# Side-chain preferences of a minibinder against a Gnk2-homologous domain

The target is the Gnk2-homologous domain of cysteine-rich repeat secretory protein 1 from Arabidopsis thaliana.

Target sequence: TYLLSYCYTSGNYTPNSSYKSNLDTLISVLDSQSSNKGFYSYASGSSPTTTVYGSYLCRGDISSSTCETCISRASKNVFIWCPVQKEAIIWYEECFLRYSSRKI

Starting minibinder, 75 residues: NIIRAVVRSARKHVEANRRKARSKPRRIRRLFRRLVRAIRRVIREAARARTPAQLGRVLRLFEKHLDRLAELALQ

A model of the two together, with the target as the first chain:
Amino acid sequence: TYLLSYCYTSGNYTPNSSYKSNLDTLISVLDSQSSNKGFYSYASGSSPTTTVYGSYLCRGDISSSTCETCISRASKNVFIWCPVQKEAIIWYEECFLRYSSRKI
Amino acid sequence: NIIRAVVRSARKHVEANRRKARSKPRRIRRLFRRLVRAIRRVIREAARARTPAQLGRVLRLFEKHLDRLAELALQ
């Protein structure tokens, strides 16, 4: 169940930027891990100005399939709610997912 | 209200990890209890949040403490 998104106002990325490319990679990696791990963090990129940091956490009392479904939805919906922000968090009852331009 | 829903979610994360922490060494259990106290302080800050910036800070703190709690429960 969706609870909220928060789109931080500390900066935006542009379409077709290296930051956007690294963010897409980050989200894909997080989504791919959700079938195996209830918590995972990752840093995408090799330059200090374009690296994106992110993580997700599923509740410890849900099944791996519920976690996977929650993170799959979060991965898609975070861009619907926060289409250009460099930092965002999306929160569900079962999980949350966050990304940022700064190390978490 | 949405803040209360996030607070309920945070409490459920704590409850779920409490069960996993029961079997951990005494040192880990003490760290777990300290993090739970920190999360309770963030819950009190959440009750007072009035601006978007205050909400954003509360969400960062919840995420930070809940991630650490989950890490301890997995050790």

The target site lies mostly on strands, which present nonpolar Leu4, Phe39, Leu57, Ile89, Trp91 and Phe96 alongside Tyr6, Ser55 and Arg98. Loops contribute Tyr8, Arg59 to Asp61, and Glu93. The binder meets this surface with helices 1 and 3.

All structures and binding effects described here are computed, and none is measured. Each design mutates the binder and is compared with the baseline, the best design up to that point.

## Helix 3 and the central strands

The first design combines p.Ile2Leu, p.Pro52Phe, p.Leu59Asn and p.Leu66Trp, and ranks far lower. In the baseline, binder Leu59 and Leu66 both rest against target Trp91. A polar amide and a bulky indole may suit this packing poorly, but the mutant cannot be placed reliably, and no single mutation can be blamed.

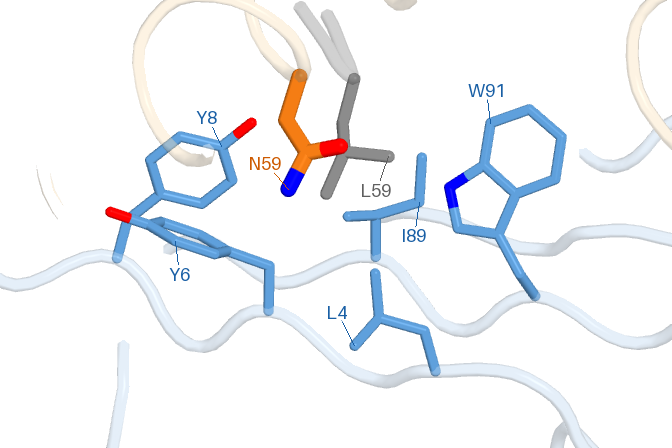
The p.Leu59Asn mutation near target Leu4, Tyr6, Ile89 and Trp91, with the old side chain gray, the new one orange and target residues blue. Only one of the repeated predictions is pictured each time, with dashes for its possible hydrogen bonds; the discussion ignores those that don't recur across predictions.

With p.Pro52Gln alone, computed binding goes down. Glutamine preserves the backbone hydrogen bond to target Tyr6, so the local contact offers no explanation. Further along, binder Leu59 loses target Ile89 and binder Glu63 loses its hydrogen bond to target Ser55, suggesting a shift in how helix 3 sits.

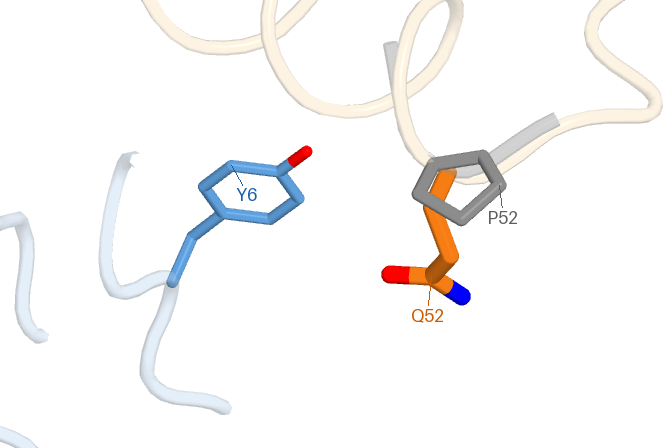
The p.Pro52Gln mutation beside target Tyr6.

Combining p.Ile2Trp, p.Leu59Phe, p.Arg60Ser and p.Glu63Leu sends computed binding sharply down. The mutations enlarge side chains that met target Leu4 and remove the charges that paired with target Glu87 and Arg98. Without a dependable model of the complex, crowding and lost charge pairing remain possibilities only.

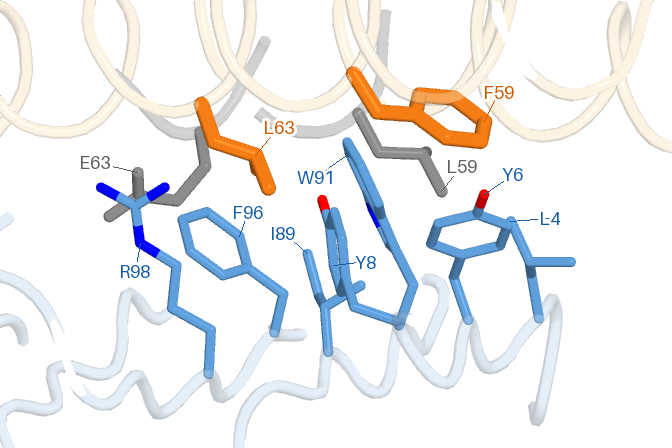
The p.Glu63Leu and p.Leu59Phe mutations among target Tyr6, Ile89, Trp91, Phe96 and Arg98.

## Helix 1 and the neighbouring loops

A design carrying p.Ser9Asn, p.His13Tyr and p.Arg60Glu ranks far lower. Binder Asn9 adds a hydrogen bond to the target backbone at Glu93, binder Tyr13 does so at Tyr92 and Cys95, and binder Glu60 pairs with target Arg102. However, binder Ala5, Val6 and Leu55 lose packing against target Leu3, Trp91 and Tyr6, respectively. The added polar contacts apparently fail to compensate.

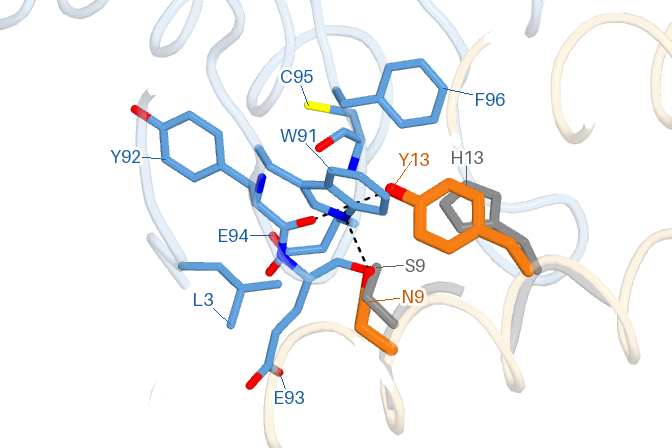
The p.His13Tyr and p.Ser9Asn mutations with target Leu3 and Trp91 through Phe96.

Computed binding drops steeply with p.Ser9Asp, p.His13Trp, p.Arg60Tyr and p.Asp67His. Binder Ser9 ordinarily hydrogen bonds to target Trp91, while binder His13 lies against target Leu57 to Arg59. An acid near target Glu93 and a larger ring could disturb this region, although no trustworthy arrangement emerges to confirm it.

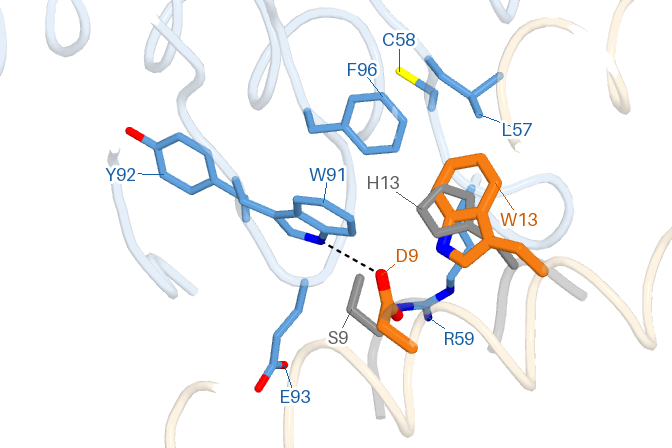
The p.His13Trp and p.Ser9Asp mutations near target Leu57, Arg59, Trp91 and Glu93.

## The surface around target Arg98 and Phe39

Together, p.Arg60Pro, p.Glu63Ala and p.Lys64Asp rank far higher, and this design replaces the starting sequence as baseline. Binder Arg60 paired with target Glu87 but sat near the like charge of target Arg98; proline removes that charge and rests on target Tyr8 and Ile89. Binder Ala63 still touches target Phe96 and Arg98, while salt bridging to that arginine passes from binder Glu63 to Asp64 and Asp67. Better charge matching is a plausible explanation, though the individual contributions are not separated.

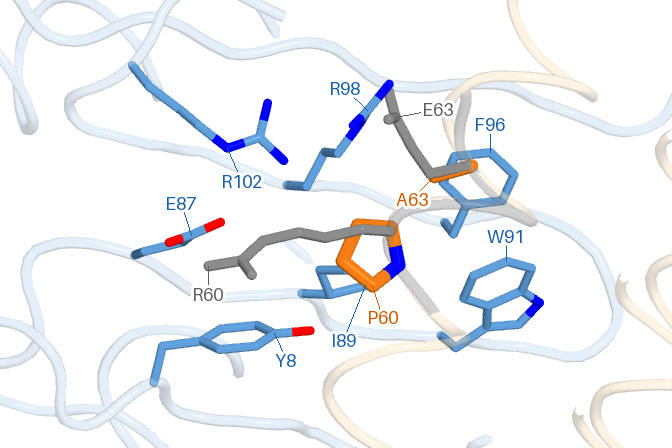
The p.Glu63Ala and p.Arg60Pro mutations with target Tyr8, Glu87, Ile89, Phe96 and Arg98.

The set p.Ala53Glu, p.Leu55Ile, p.Leu59Val and p.Asp67Glu leaves computed binding essentially unchanged and is not retained. Binder Glu67 keeps the aspartate's contacts and also reaches target Leu57 and Phe96. Binder Val59 exchanges target Tyr6 for Ile89, while binder positions 53 and 55 remain peripheral. Packing lost at binder Pro60 and Ala70 may offset any gains.

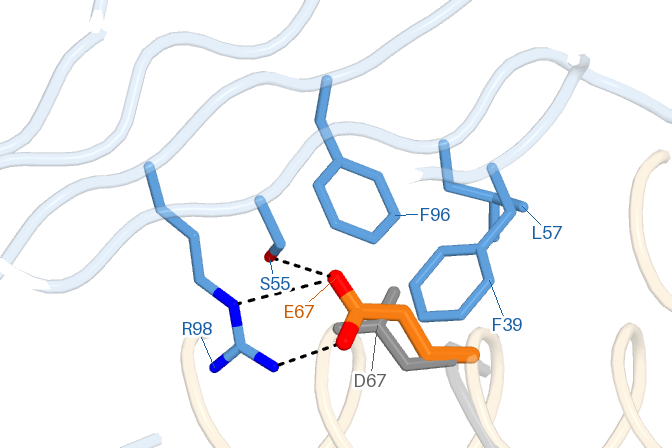
The p.Asp67Glu mutation among target Phe39, Ser55, Leu57, Phe96 and Arg98.

With p.Ile2Lys, p.Pro52Gln and p.Asp67Glu, the design ranks about level, so the baseline stands. Binder Lys2 still lies against target Leu4, and binder Gln52 keeps the backbone bond to target Tyr6. Glutamate again extends the packing, but any benefit could be masked by the glutamine, which lowered the ranking of the starting sequence.

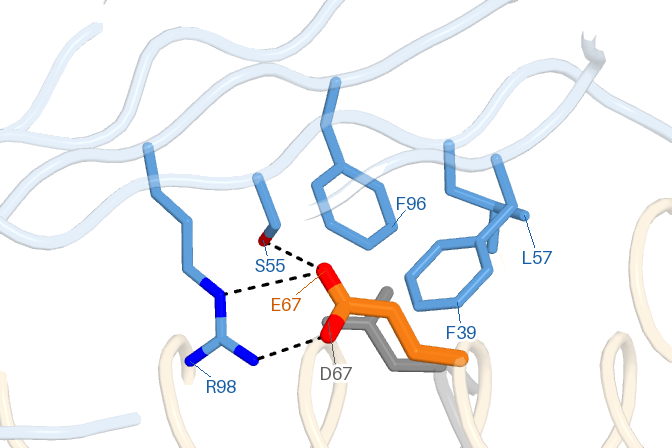
Target Phe39, Ser55, Leu57, Phe96 and Arg98 around p.Asp67Glu.

On its own, p.Asp67Leu ranks slightly higher and is carried forward. Leucine gives up the hydrogen bond to target Ser55 and the salt bridge to target Arg98, and sits against target Phe39 and Leu57. Binder Ala70 and Leu74 also reach that phenylalanine, and binder Lys20 bonds to the backbone of target Gly60. These gains seem to narrowly outweigh the losses.

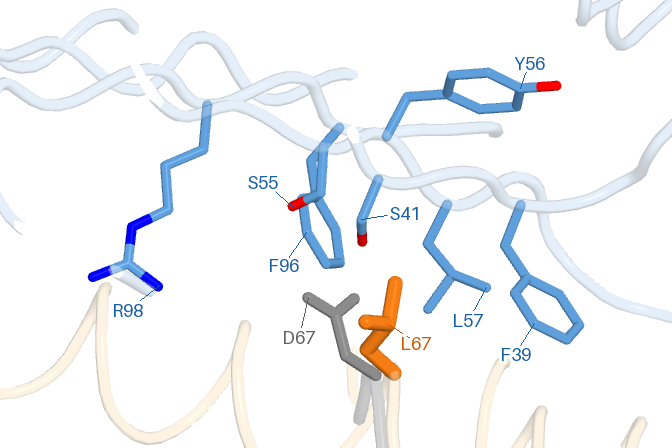
The p.Asp67Leu mutation facing target Phe39, Ser55, Leu57 and Arg98.

Next, p.Leu67Glu makes no appreciable difference to computed binding, and leucine stays. Glutamate restores the polar bonds to target Ser55 and Arg98 while touching target Phe39, Leu57 and Phe96, but binder Ala70 and Leu74 lose target Phe39. The position appears to accept either a nonpolar side chain or an acid long enough to pack similarly.

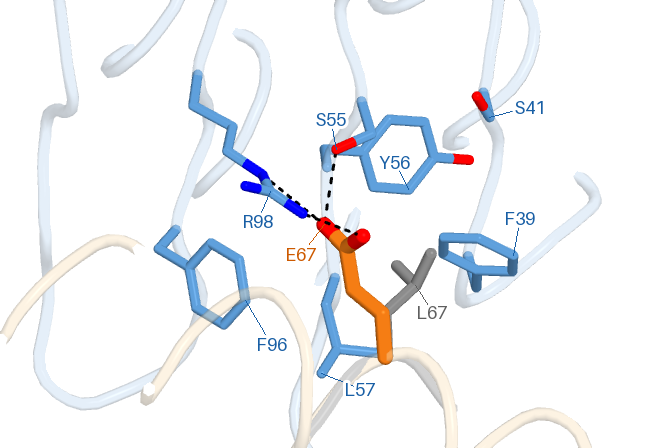
The p.Leu67Glu mutation beside target Phe39, Ser55, Leu57, Phe96 and Arg98.

## The joint face of helices 1 and 3

Introducing p.Val6Met, p.His13Ile, p.Leu66Ser and p.Leu67Thr takes computed binding a long way down. Binder Met6 retains target Leu4 and Trp91, but binder Ile13 no longer reaches target Leu57, and the smaller, polar residues at binder positions 66 and 67 only graze the strands. Binder Ser9 also loses its hydrogen bond to target Trp91. Poorer coverage of the nonpolar centre probably contributes.

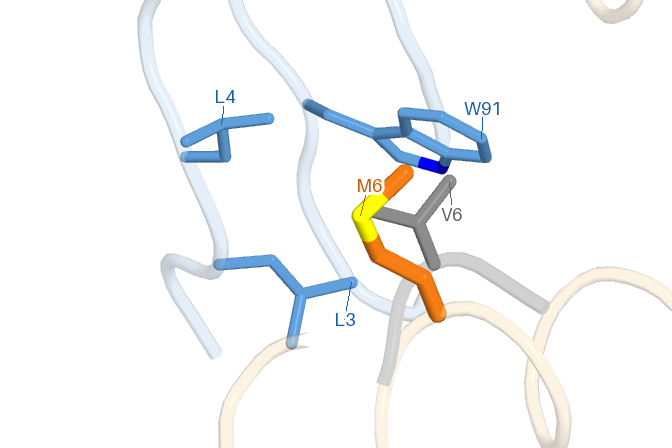
The p.Val6Met mutation with target Leu3, Leu4 and Trp91.

The design with p.Asn17Asp, p.Leu55Ile, p.Leu67Glu and p.Glu71Arg ranks slightly higher and becomes the baseline. Binder Glu67 regains target Ser55 and Arg98, binder Arg71 keeps the contact with target Phe39, and binder Ala63 now meets target Trp91 and Arg98. Binder Asp17 and Ile55 make only marginal contact. Since p.Leu67Glu alone is neutral, the small gain presumably involves the other mutations or their combination.

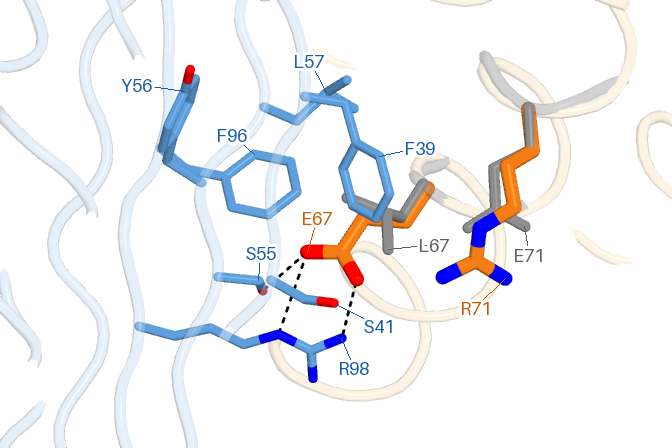
The p.Leu67Glu and p.Glu71Arg mutations near target Phe39, Ser55, Leu57 and Arg98.

Under p.Ala16Ser, p.Lys20Tyr, p.Gly56Phe and p.Ala63His, computed binding falls heavily. In the baseline, binder Ala63 fits against target Trp91, Phe96 and Arg98, binder Gly56 bonds through its backbone to target Tyr8, and binder Ala16 and Lys20 meet target Gly60. Rings may be too bulky at these close approaches, but the modelled placement is too uncertain to tell.

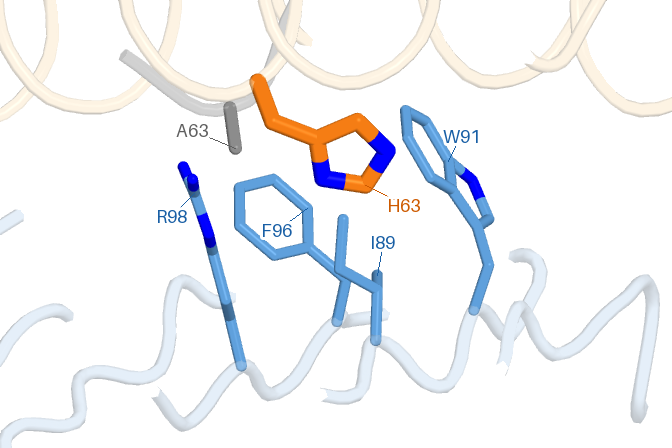
The p.Ala63His mutation among target Ile89, Trp91, Phe96 and Arg98.

## The edges near target Tyr6 and Gly60

A combination of p.Pro52Ile, p.Gly56Glu, p.Asp64Leu and p.Arg71Tyr ranks lower. Binder Glu56 forms hydrogen bonds to target Tyr6 and Thr9, but the earlier backbone bonds at binder positions 52 and 56 disappear. Binder Leu64 cannot form a salt bridge with target Arg98, and binder Tyr71 loses target Phe39. The new edge contacts seem insufficient to cover these losses.

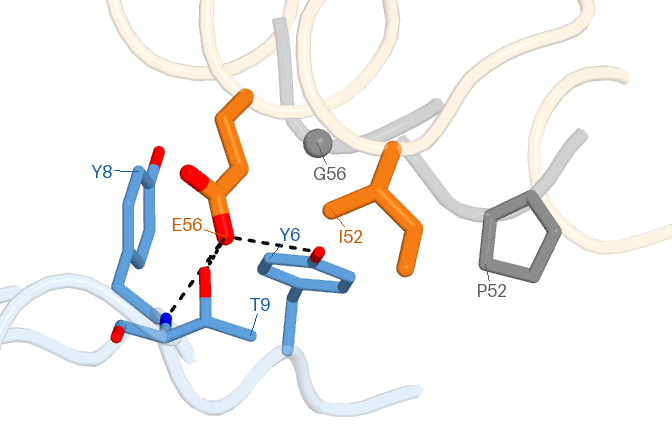
The p.Gly56Glu and p.Pro52Ile mutations beside target Tyr6, Tyr8 and Thr9.

With p.Ile2Val, p.His13Glu, p.Ala16Asn and p.Pro52Ile, the design ranks far lower. Binder Val2 and Ile52 keep their predecessors' contacts. Binder Glu13 bonds to the backbone of target Gly60 but leaves target Leu57, and binder Asn16 retains only target Asp61. Hydrogen bonds from binder Ser9 and Lys20 also vanish, suggesting that helix 1 is less well seated.

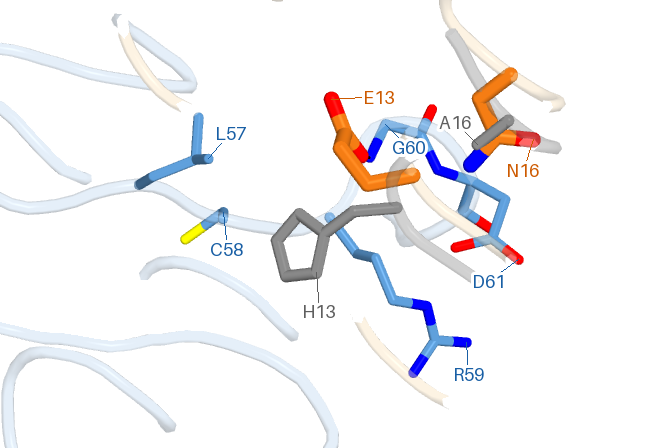
The p.His13Glu and p.Ala16Asn mutations along target Leu57 through Asp61.

## The interface as a whole

The best design carries p.Asn17Asp, p.Leu55Ile, p.Arg60Pro, p.Glu63Ala, p.Lys64Asp, p.Asp67Glu and p.Glu71Arg. It ranks far higher than the start, and its interface is predicted with confidence.

Its sequence: NIIRAVVRSARKHVEADRRKARSKPRRIRRLFRRLVRAIRRVIREAARARTPAQIGRVLPLFADHLERLARLALQ

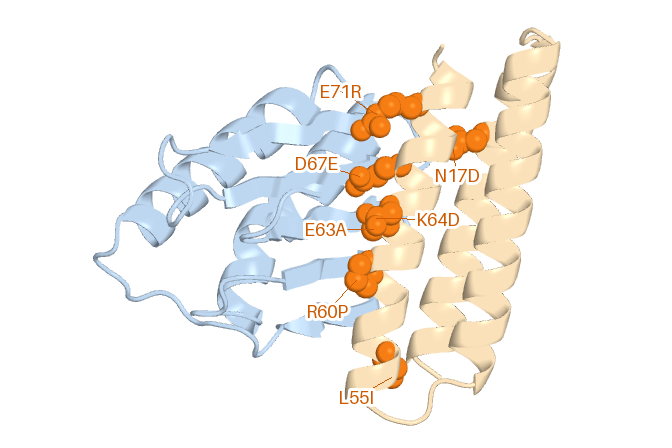
The whole final complex, with the target pale blue, the binder pale orange and side chains that differ from the start as orange spheres.

The predictions favor nonpolar coverage of target Trp91 and its neighbours by binder Val6, Leu59, Phe62 and Leu66. Around target Arg98, they favor the combination of uncharged Pro60, small Ala63 and acidic Asp64 on the binder. Binder position 67 takes leucine or glutamate about equally, both reaching target Phe39 and Leu57. On helix 1, the higher-ranked designs keep Ser9 for hydrogen bonding, and His13 and compact Ala16 for packing.

The predictions argue against positive charge near target Arg98, rings at binder positions 56 and 63, and small polar replacements for the central leucines. These cautions come from combined mutations and are therefore provisional. Across the series, extra hydrogen bonds bring no predicted advantage when established packing is lost alongside them.